Researcher: Which surface of the target does this binder cover? The target is an ethanolamine-phosphate cytidylyltransferase from Pseudomonadota, possibly a single domain of it, and the design is a 74-residue minibinder.

Target sequence: MGEAEPAQPVWIYVDVVCDLFHHGHVEFFRRARALGDRLVVGLVSDADVASYKPPPILSFAERRAVLQSCRHVDRVLDTPAPLHCTRAFLDQIGAHYVCHGDDMSEEHLLFWYGDLARTGGLRKVPYTTTISSREIVSRVVQRYMAGTLREG

Starting binder: MDLSKMTEGELIAELRRAAERLDRDAVYAVAEELLRRNPEMMEPFKWGELLESRTATDDDLRELAAFLKIPKDV

Here is the predicted structure of the unmutated complex.
């Protein structure tokens, strides 16, 4: 039995790349949503991802379509997530908090989230998973190199 | 300047590359443009202080380059 909730819903925002969708993403969304009543997700554009890694394997549209079907996601933004999330942006989209996994240092959180990270506008949830997009790719490559992915 | 026409993602990528090649002038120029667009990005941030004071050492730039390689995303 949970505590009484406010009459209007509390919206949690997350920004993600969310390539090669897997259970780790589902659990992250479930935990983020549980910080409030509703979850809104922004997808980082391929161009902005390129600032720190190769572009996603799935297209923006393909990733967005998957998220729109996820039971824990109440809304997916129509436009790409901004690379730096600010209070003004949260106000613009009607979100009360931004949420991130607990796998990022305070310095990186300040870099990407600014004062939200310092002033209580950012919430953290556990994000430890045995699977990642990189791990999925690694498995595919290893099977290809071993001749077990397809007939050679 | 060409910097004013770059996206934030392009500026972050250029900042990392400039830091990797130890090009202080490029690092400071890109950092100034990023800060102009989002003053909260560098405040209160170790790199913001170093970049504003223009006192970054070669080791600071190497650390900055490494800092910028860590993925943001889930």
């Amino acid at each position: 039995m949970g505590e009484a909730e406010p009459a209007q819903p509390v919206w949690i925002y997350v920004d993600v790349v969310c390539d090669l969708f897997h259970h780790g993403h589902v659990e992250f969304f479930r935990r983020a949503r549980a910080l409030g009543d509703r979850l809104v997700v922004g997808l980082v554009s391929d161009a902005d991802v390129a600032s720190y890694k190769p572009p996603p394997i799935l297209s923006f549209a393909e990733r967005r379509a998957v998220l729109q079907s996820c039971r824990h996601v109440d809304r997916v933004l129509d436009t790409p997530a901004p690379l730096h999330c600010t209070r003004a942006f949260l106000d613009q989209i009607g979100a009360h908090y931004v949420c991130h996994g607990d796998d990022m240092s305070e310095e990186h959180l300040l870099f990407w989230y600014g004062d939200l990270a310092r002033t209580g506008g950012l919430r953290k949830v556990p994000y430890t998973t045995t699977i990642s997009s990189r791990e999925i790719v690694s498995r595919v490559v290893q099977r290809y190199m071993a001749g077990t992915l397809r007939e050679g | 300047m060409d910097l004013s026409k770059m996206t934030e993602g392009e500026l972050i990528a250029e900042l990392r590359r400039a830091a990797e090649r130890l090009d202080r002038d490029a690092v400071y120029a890109v950092a100034e443009e990023l800060l102009r667009r989002n003053p909260e990005m560098m405040e209160p941030f170790k790199w913001g202080e170093l970049l504003e004071s223009r006192t970054a050492t070669d080791d600071d730039l190497r650390e900055l380059a490494a800092f910028l390689k860590i993925p943001k995303d889930v």

Modeller: The binder's helices cover a patch of aromatic, aliphatic and charged side chains, and its tail reaches toward a strand carrying an aspartate. All structures and binding effects here are model predictions, and experiments might show something different.

Researcher: The binder's Asp73 touches the target's Val17, hydrogen-bonds to Tyr52 and forms a salt bridge with Lys53. What does D73N do?

Modeller: It ranks higher and becomes the parent sequence, the base for further substitutions. Asn73 gives up the salt bridge but hydrogen-bonds to the side chain and backbone of target Asp15, while binder Val74 pairs its backbone with target Val17 and Cys18. A neutral amide probably suits Asp15 better than another negative charge does.

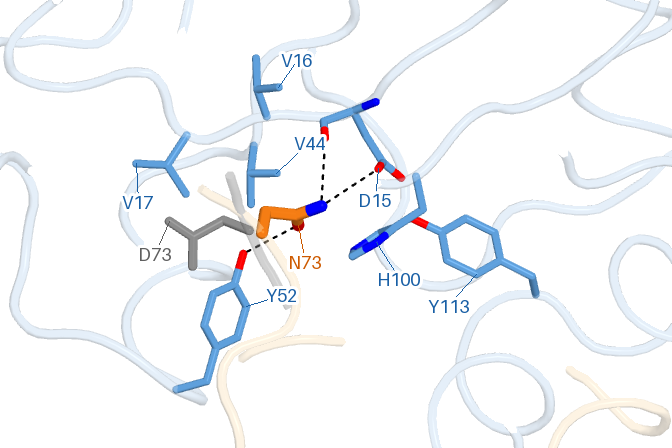
D73N, with the old side chain gray, the new one orange, and target residues including Asp15, Val17 and Tyr52 blue. Throughout, dashed lines are the polar contacts of just the one model drawn; the text goes by what most predictions agree on, which may be fewer bonds.

Researcher: And E40D with I70V? Binder Glu40 lies near the like-charged target Asp115, and binder Ile70 rests against target His108.

Modeller: The pair is favored by the calculation and carried forward. Val70 keeps the His108 contact, and Asp40 only grazes target Gly114. Reduced repulsion may contribute in this setting, but neither substitution is tested alone.

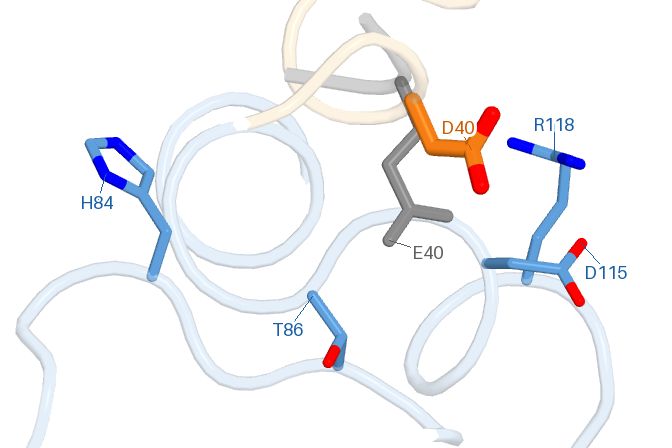
E40D beside target His84, Asp115 and Arg118.

Researcher: What about L35R, P44S, W47G and E52K? Binder Pro44 contacts target Leu110 and Arg118, binder Trp47 brushes target Glu107, and the other two make no lasting contact.

Modeller: This variant is superior by the score and becomes the parent sequence. Of the new residues, only Ser44 steadily touches the target, at Leu110. Binder Asp40 gains a salt bridge to Arg118, and the backbone of binder Lys46 hydrogen-bonds to Glu107, so the benefit may be indirect.

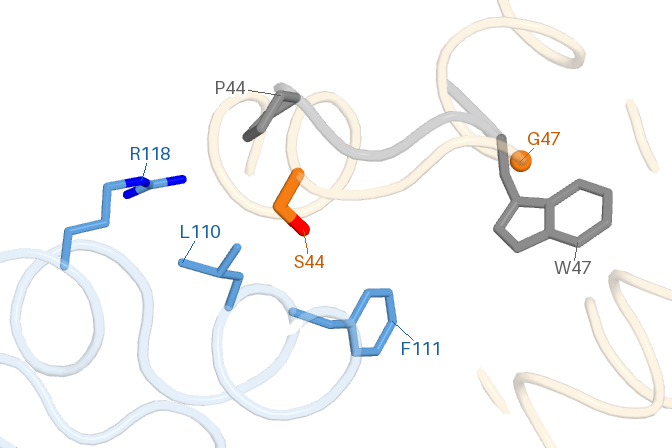
P44S and W47G near target Leu110, Phe111 and Arg118, with the old binder laid onto the new pose.

Researcher: Take E10I, A13L, K69R and K72E. Glu10 has no steady partner, Ala13 touches target Ser51, and Lys69 grazes target Tyr52. Lys72 forms a salt bridge with the target's Asp15, lies against its Tyr52, Trp112 and Tyr113, and hydrogen-bonds with its Leu83 and His100.

Modeller: That ranks far lower. The binder shifts, and Glu72 pairs with target Lys53 instead of Asp15. Reversing the charge beside an aspartate is a likely cause, though the other substitutions may contribute.

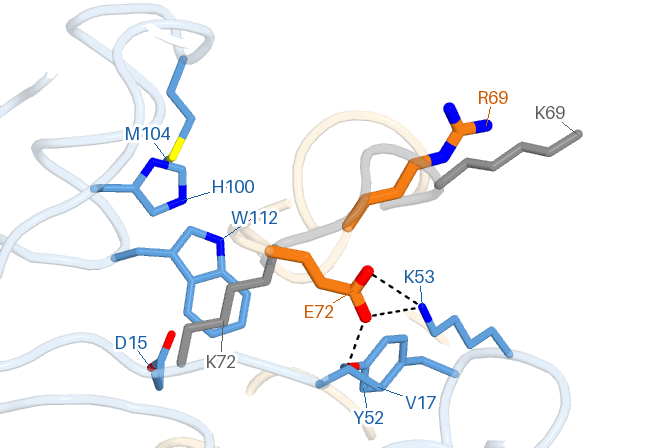
K72E and K69R among target Asp15, Tyr52, Lys53 and Trp112.

Researcher: How do I12W, F45H, F67W and L68Y fare? Binder Ile12 touches target Trp112, and the other three gather around target Phe111, with Phe45 also reaching target Glu107 and Phe67 both Glu107 and His108.

Modeller: They are predicted to be very damaging. Trp67 keeps its position's contacts, but Tyr68 only skims the surface, and binder Asp40 loses its salt bridge. The larger rings may crowd the space around Phe111.

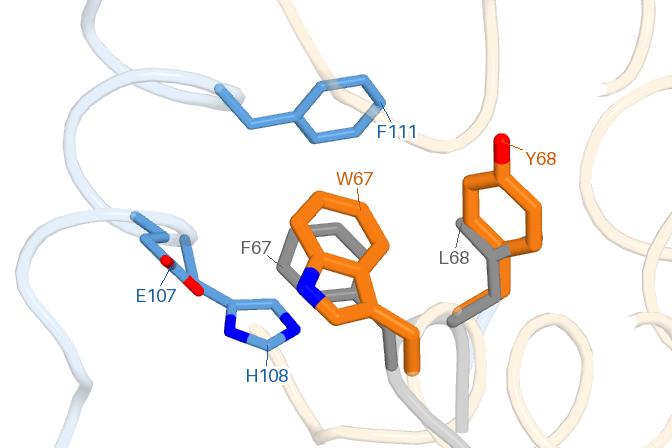
F67W and L68Y against target Glu107, His108 and Phe111.

Researcher: What of N38L with K72M? Asn38 lightly touches target His84, and Lys72 holds the salt bridge to target Asp15.

Modeller: The calculation strongly disfavors them. Leu38 remains marginal, while Met72 lies against target Leu83 and Trp112 with no charge to offer Asp15. Hydrophobic contact apparently cannot replace the ion pair.

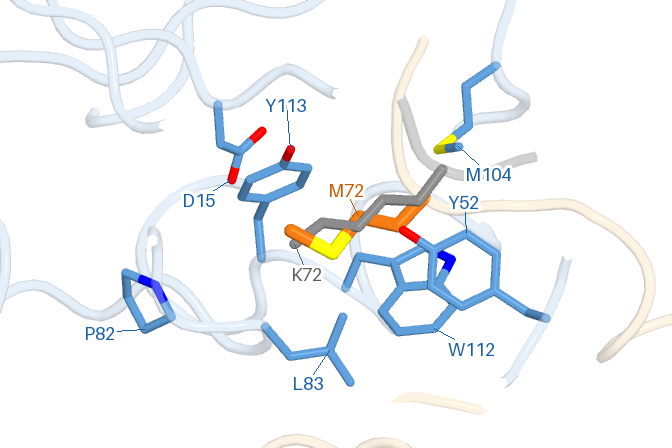
K72M among target Asp15, Leu83 and Trp112.

Researcher: And A13Q alone, where the binder's alanine meets target Ser51?

Modeller: It is predicted to be tolerated, ranking about level, so the parent sequence stays. Gln13 hydrogen-bonds to the backbone of target Ala50, but binder Arg16 loses its bond to the Ser51 backbone. The two changes may cancel.

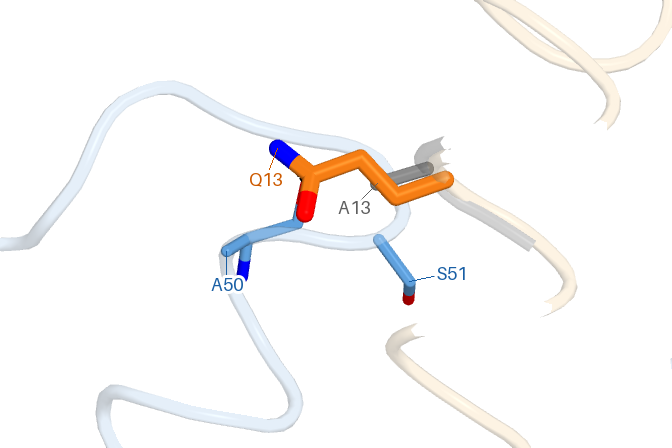
A13Q beside target Ala50 and Ser51.

Researcher: Consider E8R, R17K, L68F and V74I. Glu8 touches target Leu83 and hydrogen-bonds to His84, Arg17 has no stable partner, and Leu68 contacts target Phe111. Val74 rests on target Tyr127, besides its backbone pairing.

Modeller: The variant ranks much worse. Ile74 adds contacts with target His25 and Phe28, and Phe68 still meets Phe111, but Arg8 hardly reaches the old partners. Losing Glu8 or enlarging position 68 could outweigh the added packing.

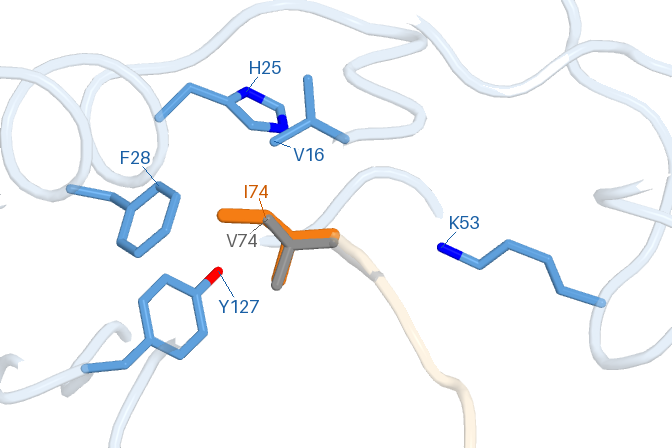
V74I near target His25, Phe28 and Tyr127.

Researcher: What happens with R16Y, L68T, K69I and K72L? On the target, these positions respectively bond to the Ser51 backbone, contact Phe111, graze Tyr52 and pair with Asp15.

Modeller: The result is far inferior by the score. The binder cannot be placed reliably, so its new contacts are unknown. Losing the charge at position 72 is a plausible contributor.

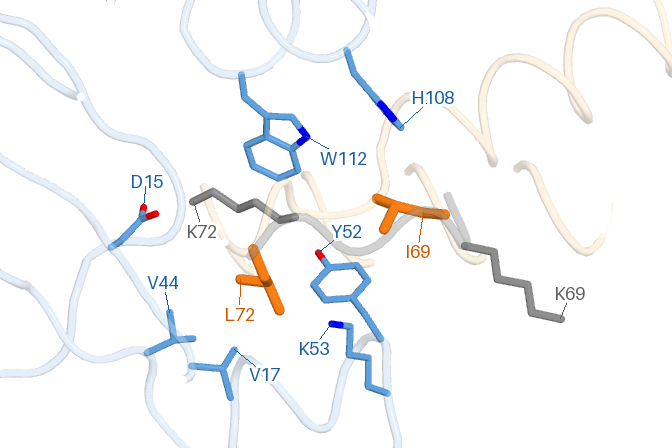
K72L and K69I with target Asp15, Tyr52 and Trp112.

Researcher: And R16A, K46Y, F67V and L68M? Arg16 bonds to target Ser51, the Lys46 backbone bonds to target Glu107, and Phe67 and Leu68 share target Phe111.

Modeller: This ranks far lower, with no dependable binding arrangement predicted. Poorer packing around Phe111 is possible, but there are no contacts to confirm it.

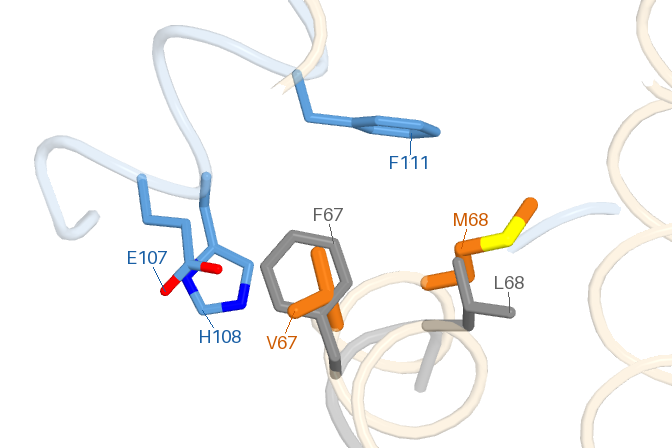
F67V and L68M with target Glu107, His108 and Phe111.

Researcher: How about A13N, F67Y, P71M and K72N? Their present target partners include Ser51, Phe111, Tyr52 and Asp15, in that order.

Modeller: The set is heavily disfavored by the calculation, and the binder's position is uncertain. Asn72 lacks the charge to pair with Asp15, although its effect cannot be separated from the rest.

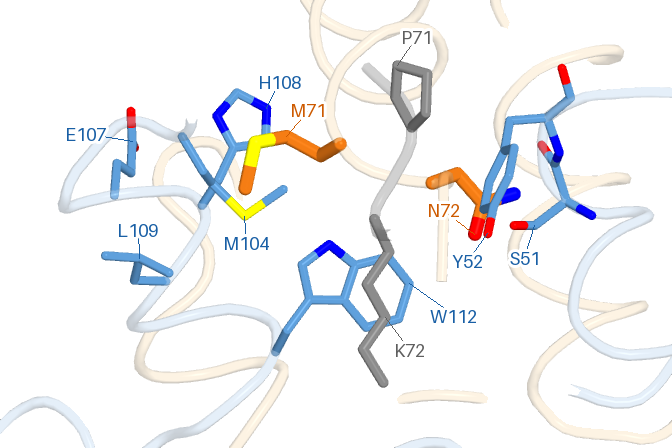
K72N and P71M near target Tyr52, Met104 and Trp112, with the variant laid onto the parent sequence's pose.

Researcher: What do E10F, A13S, D40E and K72R give? Glu10 makes no steady contact, Ala13 touches target Ser51, and Asp40 and Lys72 pair with target Arg118 and Asp15, respectively.

Modeller: They rank about the same and are not adopted. Phe10 finds no partner, Ser13 still meets Ser51, and Glu40 and Arg72 preserve both salt bridges. Charge seems to matter more than exact shape at those two positions, which also cautions against crediting the earlier gain to E40D alone.

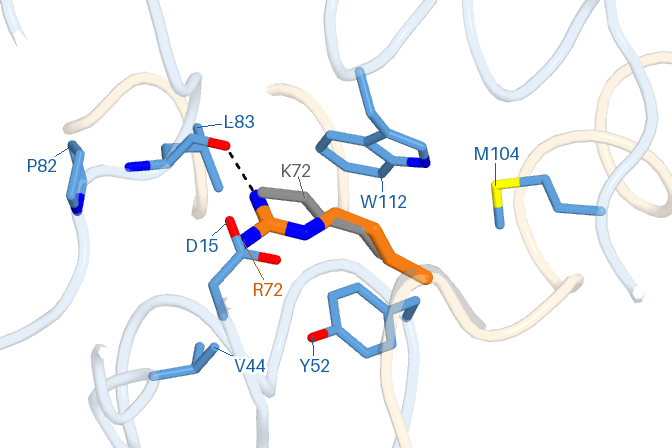
K72R among target Asp15, Tyr52, Leu83 and Trp112.

Researcher: What about F67V by itself? The binder's phenylalanine lies against target Glu107, His108 and Phe111, and its backbone hydrogen-bonds to His108.

Modeller: It is predicted to be highly damaging. Val67 loses His108, the binder shifts, and its Asp40 separates from target Arg118. New hydrogen bonds form without making up the loss. This single substitution suggests that the ring helps seat the whole binder.

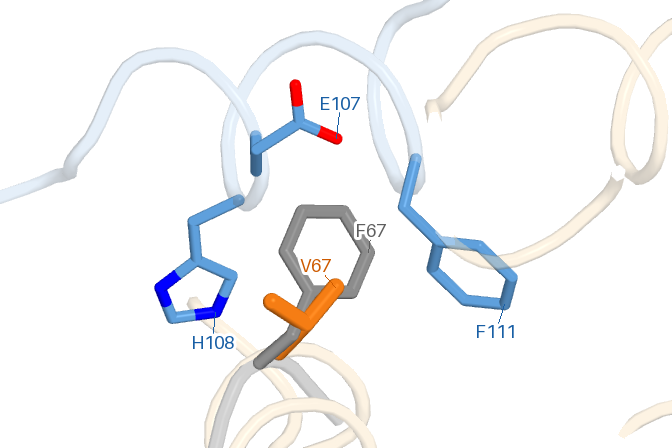
F67V beside target Glu107, His108 and Phe111, with the old binder laid onto the new pose.

Researcher: And T7V, E10L, R16K and D40Y? The first two lack steady partners, Arg16 bonds to the target's Ser51 backbone, and Asp40 pairs with target Arg118.

Modeller: That variant ranks far worse. Lys16 and Tyr40 only brush those partners. Losing both polar links probably costs more than the hydrogen bonds gained elsewhere return.

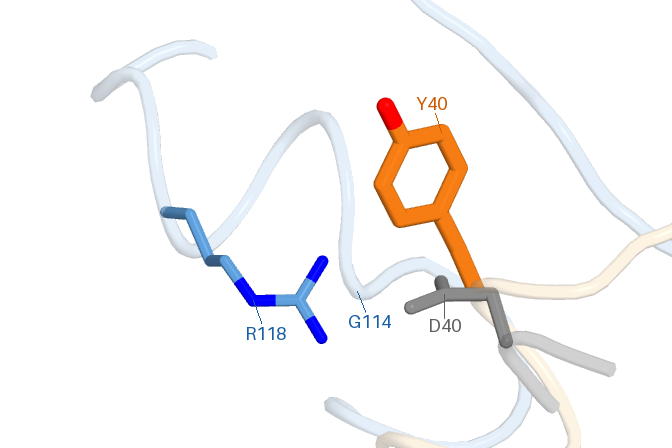
D40Y near target Gly114 and Arg118.

Researcher: How do R16N, M41L, F45I and K46I compare? On the target, Arg16 bonds to Ser51, Met41 spans His84 and Phe111, Phe45 spans Glu107 and Phe111, and the Lys46 backbone bonds to Glu107.

Modeller: By the score they are greatly inferior. Leu41 and Ile45 keep only Phe111, the hydrogen bonds from positions 16 and 46 disappear, and binder Asp40 loses its salt bridge. The branched replacements may lack the reach to span two partners.

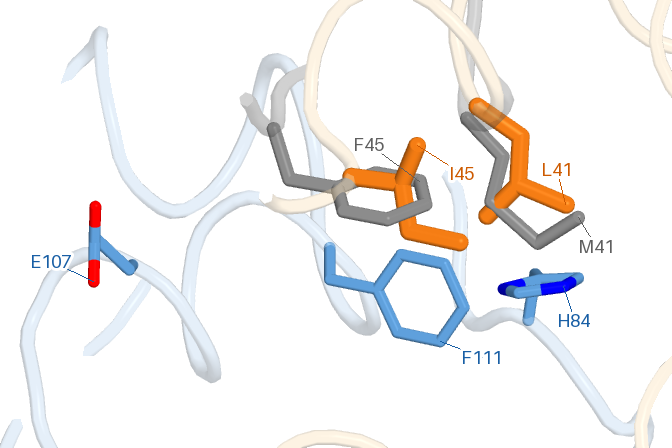
M41L and F45I with target His84, Glu107 and Phe111.

Researcher: What of M41F, F67Y, K72H and N73D? Met41 and Phe67 both contact target Phe111, while Lys72 and Asn73 both engage target Asp15.

Modeller: The calculation strongly disfavors them and yields no trustworthy placement. A mostly neutral histidine and a restored aspartate would plausibly suit Asp15 poorly, in line with the earlier variants.

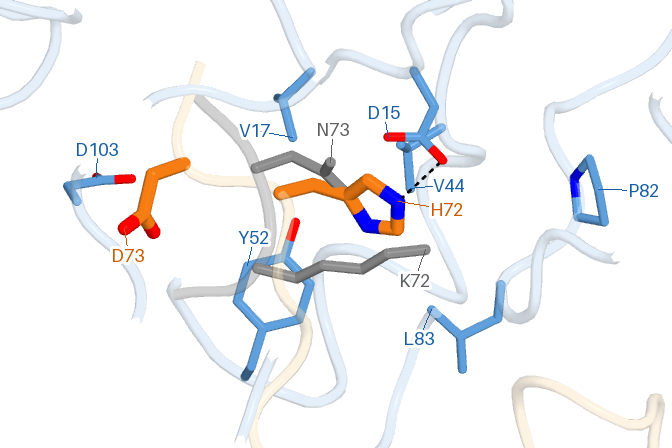
K72H and N73D with target Asp15, Val17 and Tyr52.

Researcher: Which design is best overall?

Modeller: The one carrying L35R, E40D, P44S, W47G, E52K, I70V and D73N. It ranks far higher than the starting binder, and its interface is predicted with confidence.

Final binder: MDLSKMTEGELIAELRRAAERLDRDAVYAVAEELRRRNPDMMESFKGGELLKSRTATDDDLRELAAFLKVPKNV

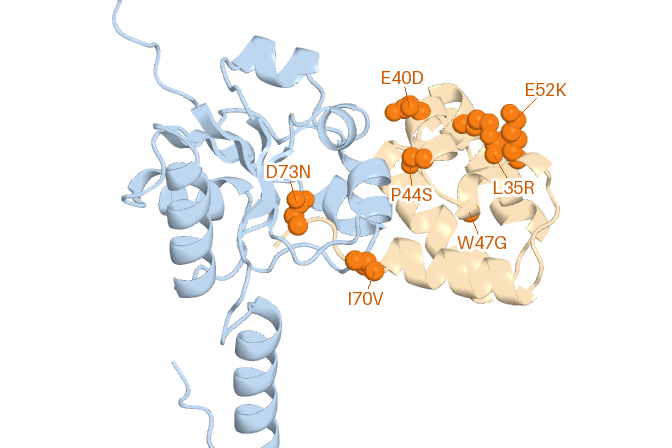
The final complex, with the target pale blue, the binder pale orange, and side chains that differ from the start as orange spheres.

Researcher: So what does this target want from a binder?

Modeller: The predictions favor a tail that complements target Asp15, with lysine or arginine at binder position 72 and a neutral amide at 73, followed by backbone pairing from Val74. They also favor phenylalanine at 67, with binder Met41, Phe45 and Leu68 completing the packing around target Phe111. Positions 67 and 73 have support from single substitutions, while the rest is inferred from combinations.

Around that core, the favored binder keeps an acid at 40 for target Arg118, Glu8 for target His84 and Arg16 for the target's Ser51 backbone. Position 13 tolerates glutamine or serine. The predictions argue against removing the positive charge at 72, placing an acid at 73 or shrinking 67 to valine, and less certainly against crowding Phe111 with larger rings.